# Designing a minibinder against a Flavobacteriales oxidoreductase domain protein

The target is an oxidoreductase N-terminal domain-containing protein from Flavobacteriales, and the sequence shown may be one domain of it.

Target: MEINNKTVRLVQLPKAYPSREMWMMSEENFDLQLKENEFIVKNEFIFLDDRTLEHLNKESSKILNKVMFAITFGRVLESKNVNYVKNDVVIGNGGVQDYCITNEKIFNKVDNNSYLLDEDECHEGIHNFHNILMKLYDDKKKGKLVLKI

Starting binder, 67 residues: MTDEELAEAIANNPELQERFREAVKDAFEVKDSYTKEDILDALDFMKRSGLSGFRDELLEAVEKVVQ

Computed backbone of the complex, before any changes:
Amino acid sequence: MEINNKTVRLVQLPKAYPSREMWMMSEENFDLQLKENEFIVKNEFIFLDDRTLEHLNKESSKILNKVMFAITFGRVLESKNVNYVKNDVVIGNGGVQDYCITNEKIFNKVDNNSYLLDEDECHEGIHNFHNILMKLYDDKKKGKLVLKI
Amino acid sequence: MTDEELAEAIANNPELQERFREAVKDAFEVKDSYTKEDILDALDFMKRSGLSGFRDELLEAVEKVVQ
């Protein structure tokens, strides 16, 4: 089964201030072939926080042409891990992308379905990544900065 | 260099083992020693998950070691 996955990749090393040319939005087809202990997560919320900035600023050469780091909240779509079943709610490093193939070292199950507070700033669509990242750089956030998928 | 050759080189060199360990610590079990198969599995996972950036860094490190 193929899945069309939207991703945001770093394609240019950062300068002092981010620019739109640093990012590439792309769509990729995944062939859904999970190996033992793997599962796929459908990301619902992508959190842009200081950890995303840290990875960008300290590790940029190592992440060039890779999906941008972000902690995500989502649900298991399919699993070959006995401890994870479809619709389990999970949080972990899912990256700035719609879907990710992952494992239990990266994602943890959570029991709480409430993850947004009234002060959190939520924007629909992965295409808003740059605008939201700029709010993080400019220190203009009042709660979590969130991309809703 | 193929993933097979890269994995073989890392498997046989303690310094490259340490660089590999650091590269995969957030996605795989931390081990004192990684087999060739462990490394191949990680490289394949990186490709399928979109986390393949570390491959280029490891390749550069391996090429520096072998000449």

The site spans target strands (including Arg9 and Cys100 to Thr102), loops (including Gln33, Lys35, Glu38, Lys66, Val67, Gln97, Asn103 and Ile106) and the helical residues Lys62 and Ile63. The starting binder meets it with Asp44, Phe45 and Arg48 in helix 3, Glu57 in helix 4, and Ala27 and Ser52 in loops.

Every structure and every change in binding here comes from computation, not measurement. Each candidate is built from the best design so far, called the incumbent, and compared with it.

## 1. G50N

Compared with the incumbent, does the G50N version have improved predicted binding to the target?

Result: Yes, predicted binding improves. Gly50, in a binder loop, only grazes the target's Arg9, Lys66 and Val67. Asn50 hydrogen-bonds to the target's Arg9 and Gln97 and rests against Phe30 and Val67, while binder Leu51 gains contact with target Gly94. An amide can both donate and accept hydrogen bonds, which probably suits this partly polar patch. G50N is carried forward.

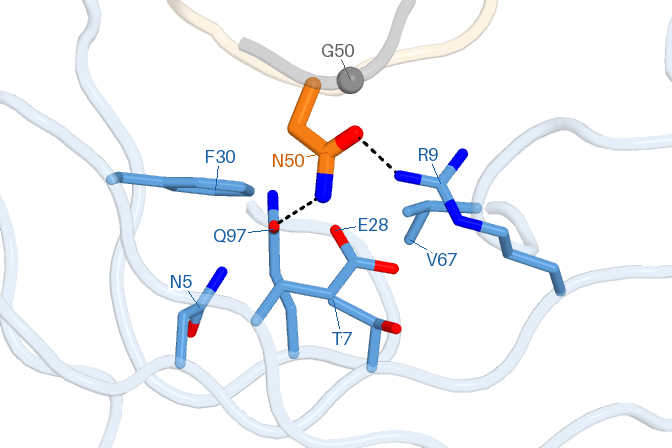
Close-up of G50N near target Arg9, Phe30, Val67 and Gln97, with the old side chain gray, the new one orange and target residues blue. Throughout, dashed lines are the polar contacts of just the one model drawn; the description keeps to bonds found in a majority of the models.

## 2. S49N

Is S49N expected to harm or help the complex with the target?

Result: It is predicted to be very harmful. Ser49, in binder helix 3, makes a backbone hydrogen bond to the target's Gln97. With asparagine there, the binder cannot be placed reliably, so there are no new contacts to examine. Asparagine has the same backbone groups, which suggests that its larger side chain does not fit or disturbs the helix. Ser49 stays.

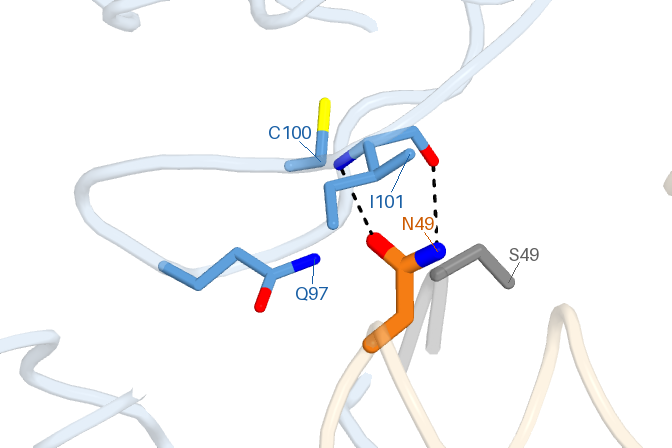
Close-up of S49N with target Gln97, Cys100 and Ile101.

## 3. N50D

Should the N50D variant be expected to bind the target worse than the incumbent?

Result: Yes, it is predicted to bind worse. Binder Asp50 forms a salt bridge with the target's Arg9 and still touches Val67, but gives up the Gln97 hydrogen bond and the Phe30 contact. It also brings negative charge close to the target's Glu28, and binder Leu51 loses target Gly94. The salt bridge apparently cannot repay these costs, so the neutral Asn50 is kept.

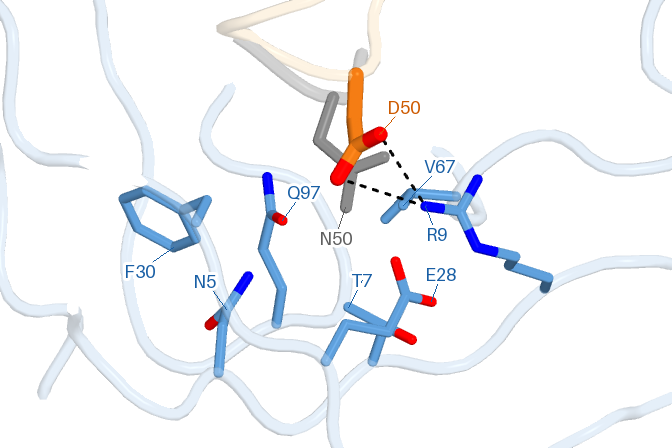
Close-up of N50D with target Arg9, Glu28, Phe30, Val67 and Gln97.

## 4. D41E+R48H+N50K

Does D41E+R48H+N50K improve predicted binding over the incumbent?

Result: No, predicted binding declines sharply. In the incumbent's helix 3, Asp41 pairs with the target's Lys35, while Arg48 forms a salt bridge with target Glu38, hydrogen-bonds to the Gln33 backbone and lies against Lys35. The candidate alters both and also removes Asn50, leaving no dependable modelled complex.

Histidine is shorter than arginine and mostly uncharged, and a lysine at position 50 could be repelled by the target's Arg9. Either might matter, but this candidate cannot separate the causes. All three replacements are dropped.

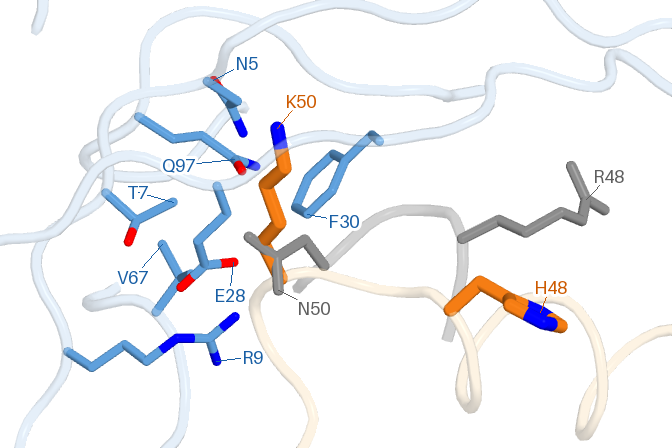
Close-up of N50K and R48H laid onto the earlier design's pose, with target Arg9, Glu28, Phe30, Val67 and Gln97.

## 5. M46Y+D56E+K64E

Is M46Y+D56E+K64E harmful or helpful to the modelled complex?

Result: Helpful, according to the prediction. In binder helix 4, Asp56 hardly reaches the target's Lys66, whereas the longer Glu56 forms a salt bridge with it and lies against Lys62. Binder Glu60 takes over the salt bridge to Lys62 from Glu57, which also stops packing there, and Leu51 loses target Gly94.

Binder positions 46 (helix 3) and 64 (helix 4) make no lasting target contact before or after. Better pairing with the target lysines is a plausible explanation, but no replacement can be credited alone. All three join the incumbent.

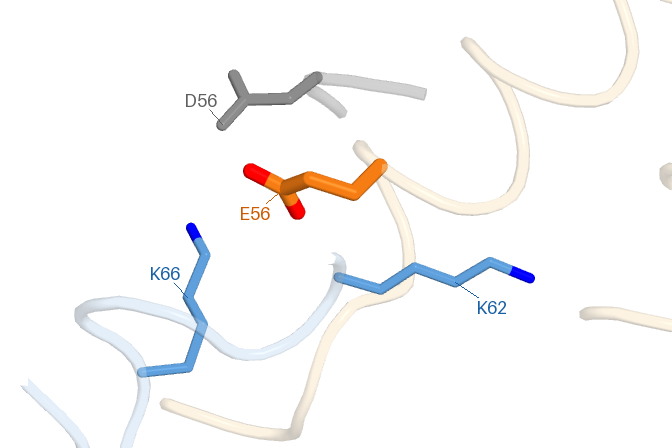
Close-up of D56E with target Lys62 and Lys66.

## 6. E57I

Is the E57I variant predicted to bind worse than the incumbent?

Result: No, it should bind about the same. Binder Glu57, in helix 4, now only brushes the target's Lys62, and so does Ile57. Binder Leu51 gains contact with target Gly94 and Cys100, without evident benefit. With Glu60 supplying the salt bridge to Lys62, the charge at position 57 seems dispensable. The incumbent stands.

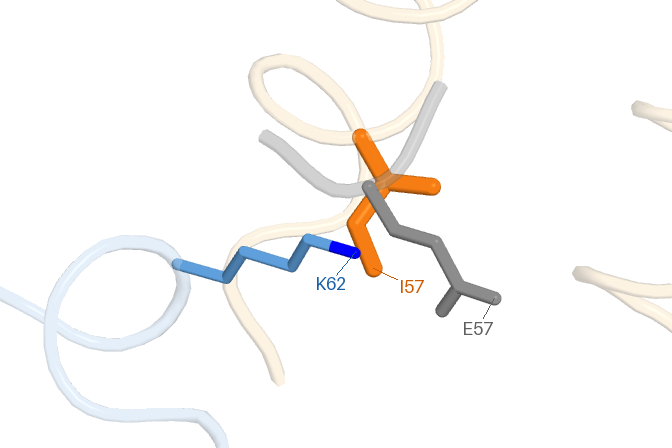
Close-up of E57I beside target Lys62.

## 7. E57L

Compared with the incumbent, does E57L improve predicted binding?

Result: No, predicted binding is on a par. Binder Leu57 does settle against the target's Lys62, whose long hydrocarbon stem can accept a nonpolar neighbor. Yet glutamate, isoleucine and leucine all fare alike, suggesting that this position contributes little in the current design. Glu57 is retained.

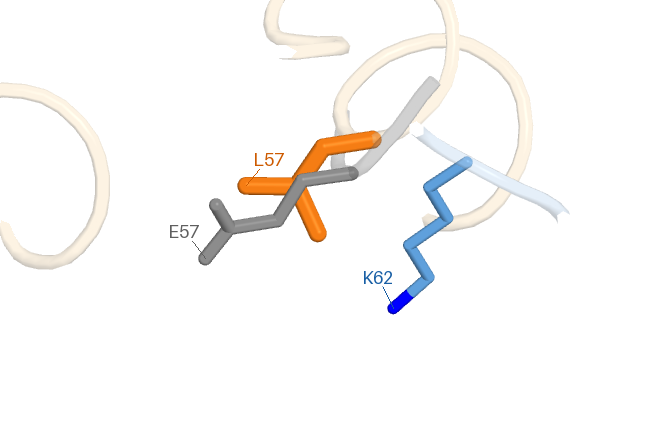
Close-up of E57L beside target Lys62.

## 8. R48M

Is R48M expected to harm or help the complex?

Result: The predicted harm is large, and no credible binding arrangement emerges. Methionine is long and flexible, but cannot reproduce binder Arg48's salt bridge with target Glu38 or its hydrogen bond to the Gln33 backbone. These interactions appear to outweigh any repulsion between the arginine and the target's nearby Lys35. Arg48 stays.

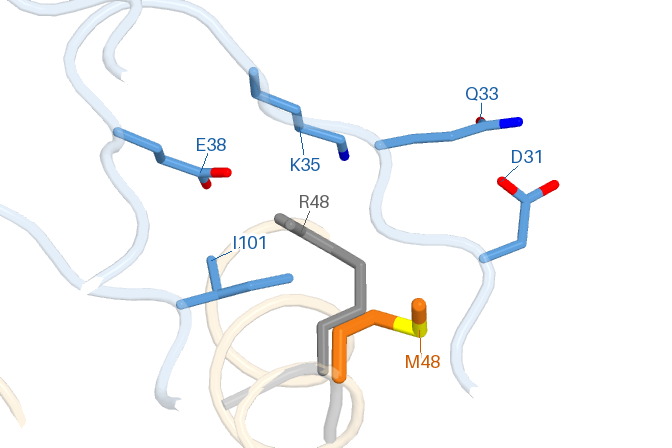
Close-up of R48M laid onto the earlier design's pose, with target Gln33, Lys35 and Glu38.

## 9. D41E

Should D41E on its own be expected to bind worse than the incumbent?

Result: No, the prediction is about the same. By this stage binder Asp41 has only a glancing contact with the target's Lys35, and Glu41 has no persistent target contact, so there is little to lose. This hints that R48H or N50K is behind the decline in candidate 4, although that candidate has a different parent. Asp41 remains.

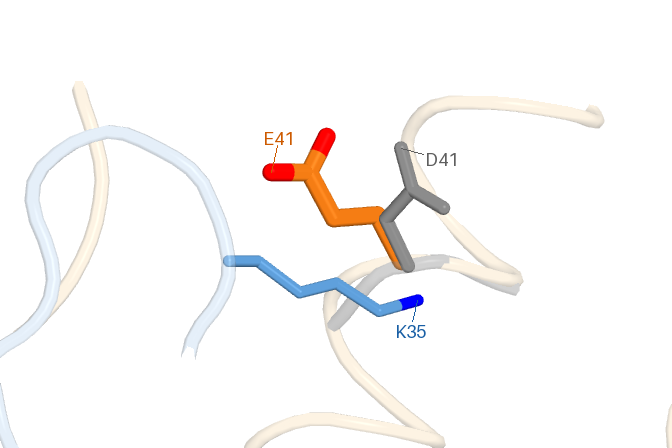
Close-up of D41E with target Lys35.

## 10. R48Q

Does the R48Q version have better predicted binding than the incumbent?

Result: No, predicted binding falls steeply, and the binder's placement becomes uncertain. Unlike methionine, glutamine has a hydrogen-bonding tip, but it is neutral and shorter than arginine. Polarity alone seems insufficient at binder position 48, which probably needs charge and reach to engage the target's Glu38 and Gln33 together. The replacement is discarded.

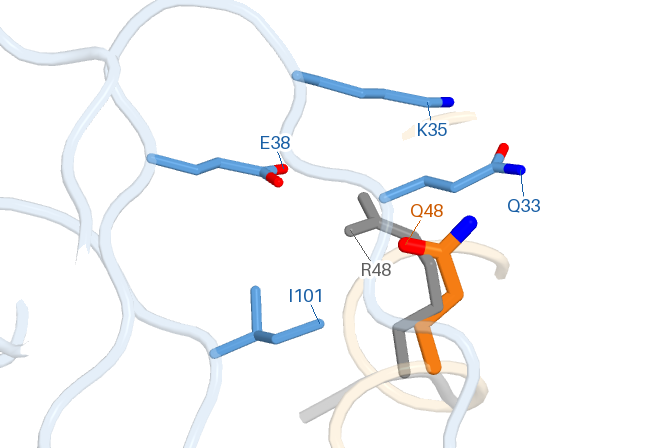
Close-up of R48Q laid onto the earlier design's pose, with target Gln33, Lys35 and Glu38.

## 11. D44S

Is D44S harmful or helpful to the modelled complex?

Result: Harmful, by prediction. Asp44, in binder helix 3, forms a salt bridge with the target's Lys35, which the small, neutral Ser44 scarcely touches. Binder Glu56 and Glu60 also lose their interactions with target Lys62 and Lys66. The aspartate may therefore help position the whole binder, and it may offset the positive charge where binder Arg48 meets Lys35. Asp44 is kept.

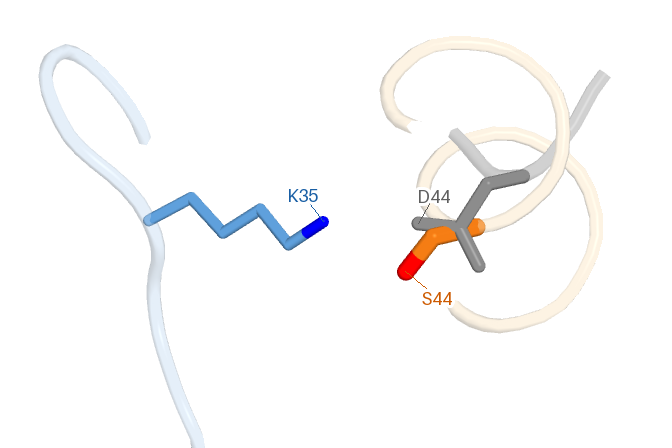
Close-up of D44S with target Lys35.

## 12. A27R

Is the A27R variant expected to bind worse than the incumbent?

Result: Yes, its predicted binding is worse. Ala27, in a binder loop, makes a backbone hydrogen bond to the target's Asn103 and sits against Ile106. Arg27 keeps both, so the contacts do not explain the decline. A long side chain may be awkward to accommodate in this loop. Ala27 stays.

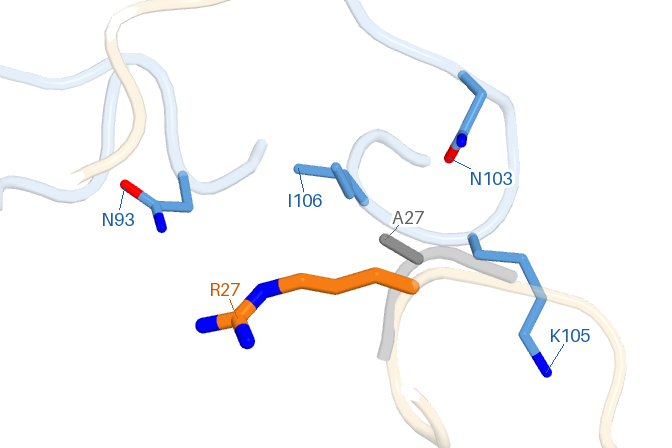
Close-up of A27R with target Asn93, Asn103, Lys105 and Ile106.

## 13. S52G

Compared with the incumbent, does S52G improve predicted binding?

Result: Yes, predicted binding improves greatly. Ser52, in the binder loop between helices 3 and 4, lightly touches the target's His55 and Ile63, and Gly52 just as lightly touches Ile63 and Lys66. Such faint contacts do not account for the gain. Glycine allows backbone angles that other residues disfavor, so it may relax the loop that carries Asn50. S52G is carried forward.

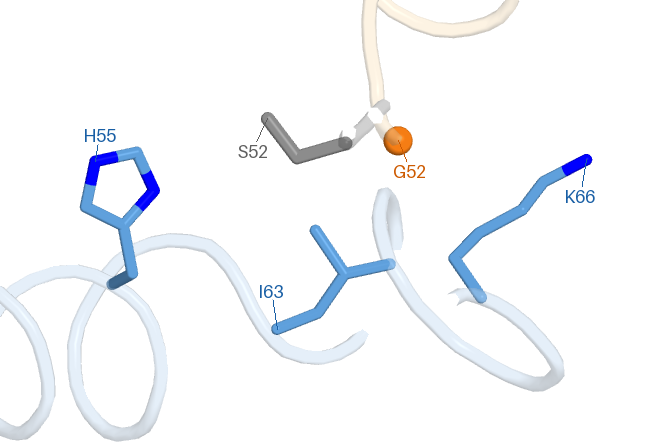
Close-up of S52G with target His55, Ile63 and Lys66.

## 14. R48T

Is R48T expected to harm or help the complex?

Result: It is predicted to do severe harm, leaving no trustworthy model of the bound state. Threonine is short, neutral and poorly suited to helices, and is unlikely to span the distance from binder position 48 to the target's Glu38 and Gln33. As with methionine and glutamine, the likely cause is the loss of arginine's long, charged side chain. Arg48 is retained.

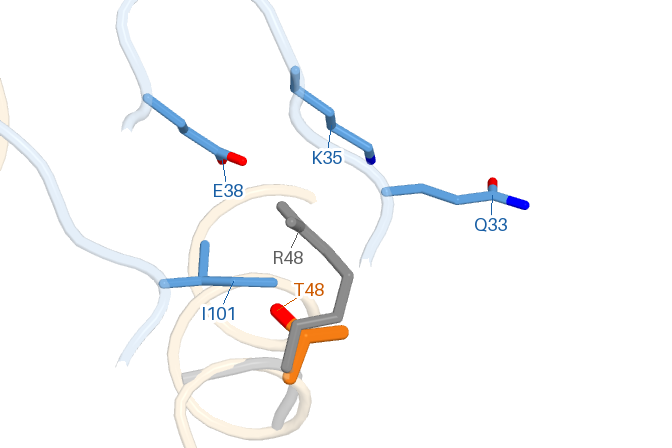
Close-up of R48T laid onto the earlier design's pose, with target Gln33, Lys35 and Glu38.

## 15. A27M

Should the A27M variant be expected to bind worse than the incumbent?

Result: Yes, it is predicted to bind far worse. Binder Met27 preserves the backbone hydrogen bond to target Asn103 and the contact with Ile106, so again the contacts offer no explanation. Since charged arginine and nonpolar methionine both fall short of alanine, size is a likelier problem than charge. The replacement is dropped.

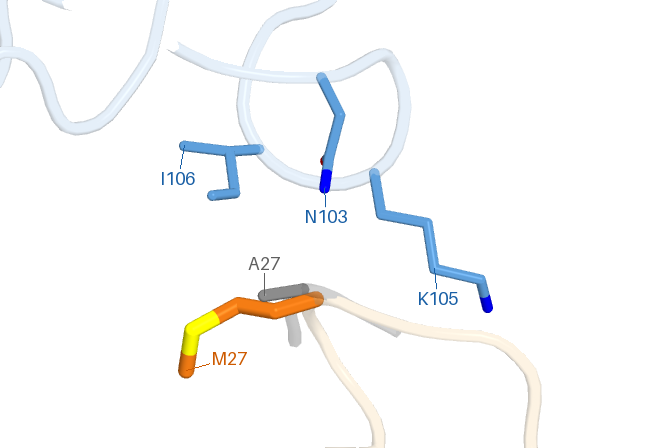
Close-up of A27M with target Asn103, Lys105 and Ile106.

## 16. D26E+A27V+E60A

Does D26E+A27V+E60A improve predicted binding over the incumbent?

Result: No, predicted binding declines. In the binder loop, Glu26 skims the target's Lys105 and Ile106 just as Asp26 does, and Val27 keeps alanine's contacts with Asn103 and Ile106. In helix 4, Ala60 forfeits Glu60's salt bridge with target Lys62. The lost charge pair or the added bulk at position 27 could be responsible, but their effects cannot be separated. None of the three is kept.

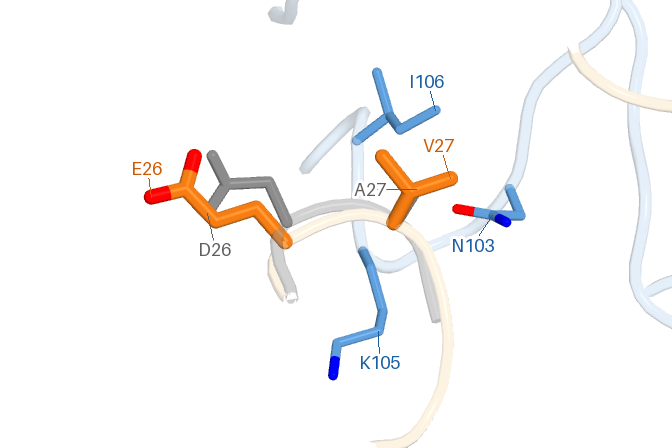
Close-up of A27V and D26E with target Asn103, Lys105 and Ile106.

## The best design

Candidate 13 is the best overall, carrying M46Y+G50N+S52G+D56E+K64E. It is predicted to bind far better than the starting binder, and its interface is modelled with confidence.

Final binder: MTDEELAEAIANNPELQERFREAVKDAFEVKDSYTKEDILDALDFYKRSNLGGFREELLEAVEEVVQ

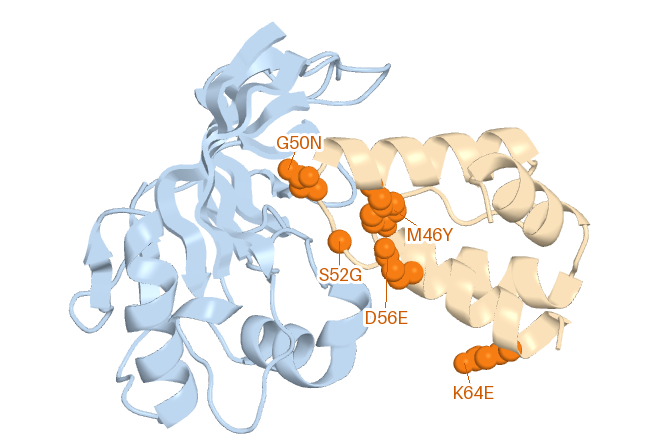
The whole final complex, with the target pale blue, the binder pale orange and the side chains that differ from the start as orange spheres.

## What this target wants from a binder

The predictions favor a charged anchor on binder helix 3: Arg48 engaging target Glu38 and the Gln33 backbone, and Asp44 pairing with Lys35. Binder Phe45 lays its aromatic ring against target Glu38, Thr102 and Ile106, though no candidate tests its importance.

At binder position 50 they favor a neutral amide, which in the final design hydrogen-bonds to target Gln97 and rests on Val67. Small residues are preferred at three positions: Ala27 by target Asn103 and Ile106, Ser49 by Gln97, and Gly52 in the loop before helix 4. On that helix, Glu56 and Glu60 complement the target's Lys66 and Lys62, although neither is tested alone. Binder positions 41 and 57 tolerate the replacements tried singly.

The predictions argue against replacing Arg48, removing the charge at position 44, putting an acid at position 50 near the target's Glu28, or enlarging the side chains at positions 27 and 49.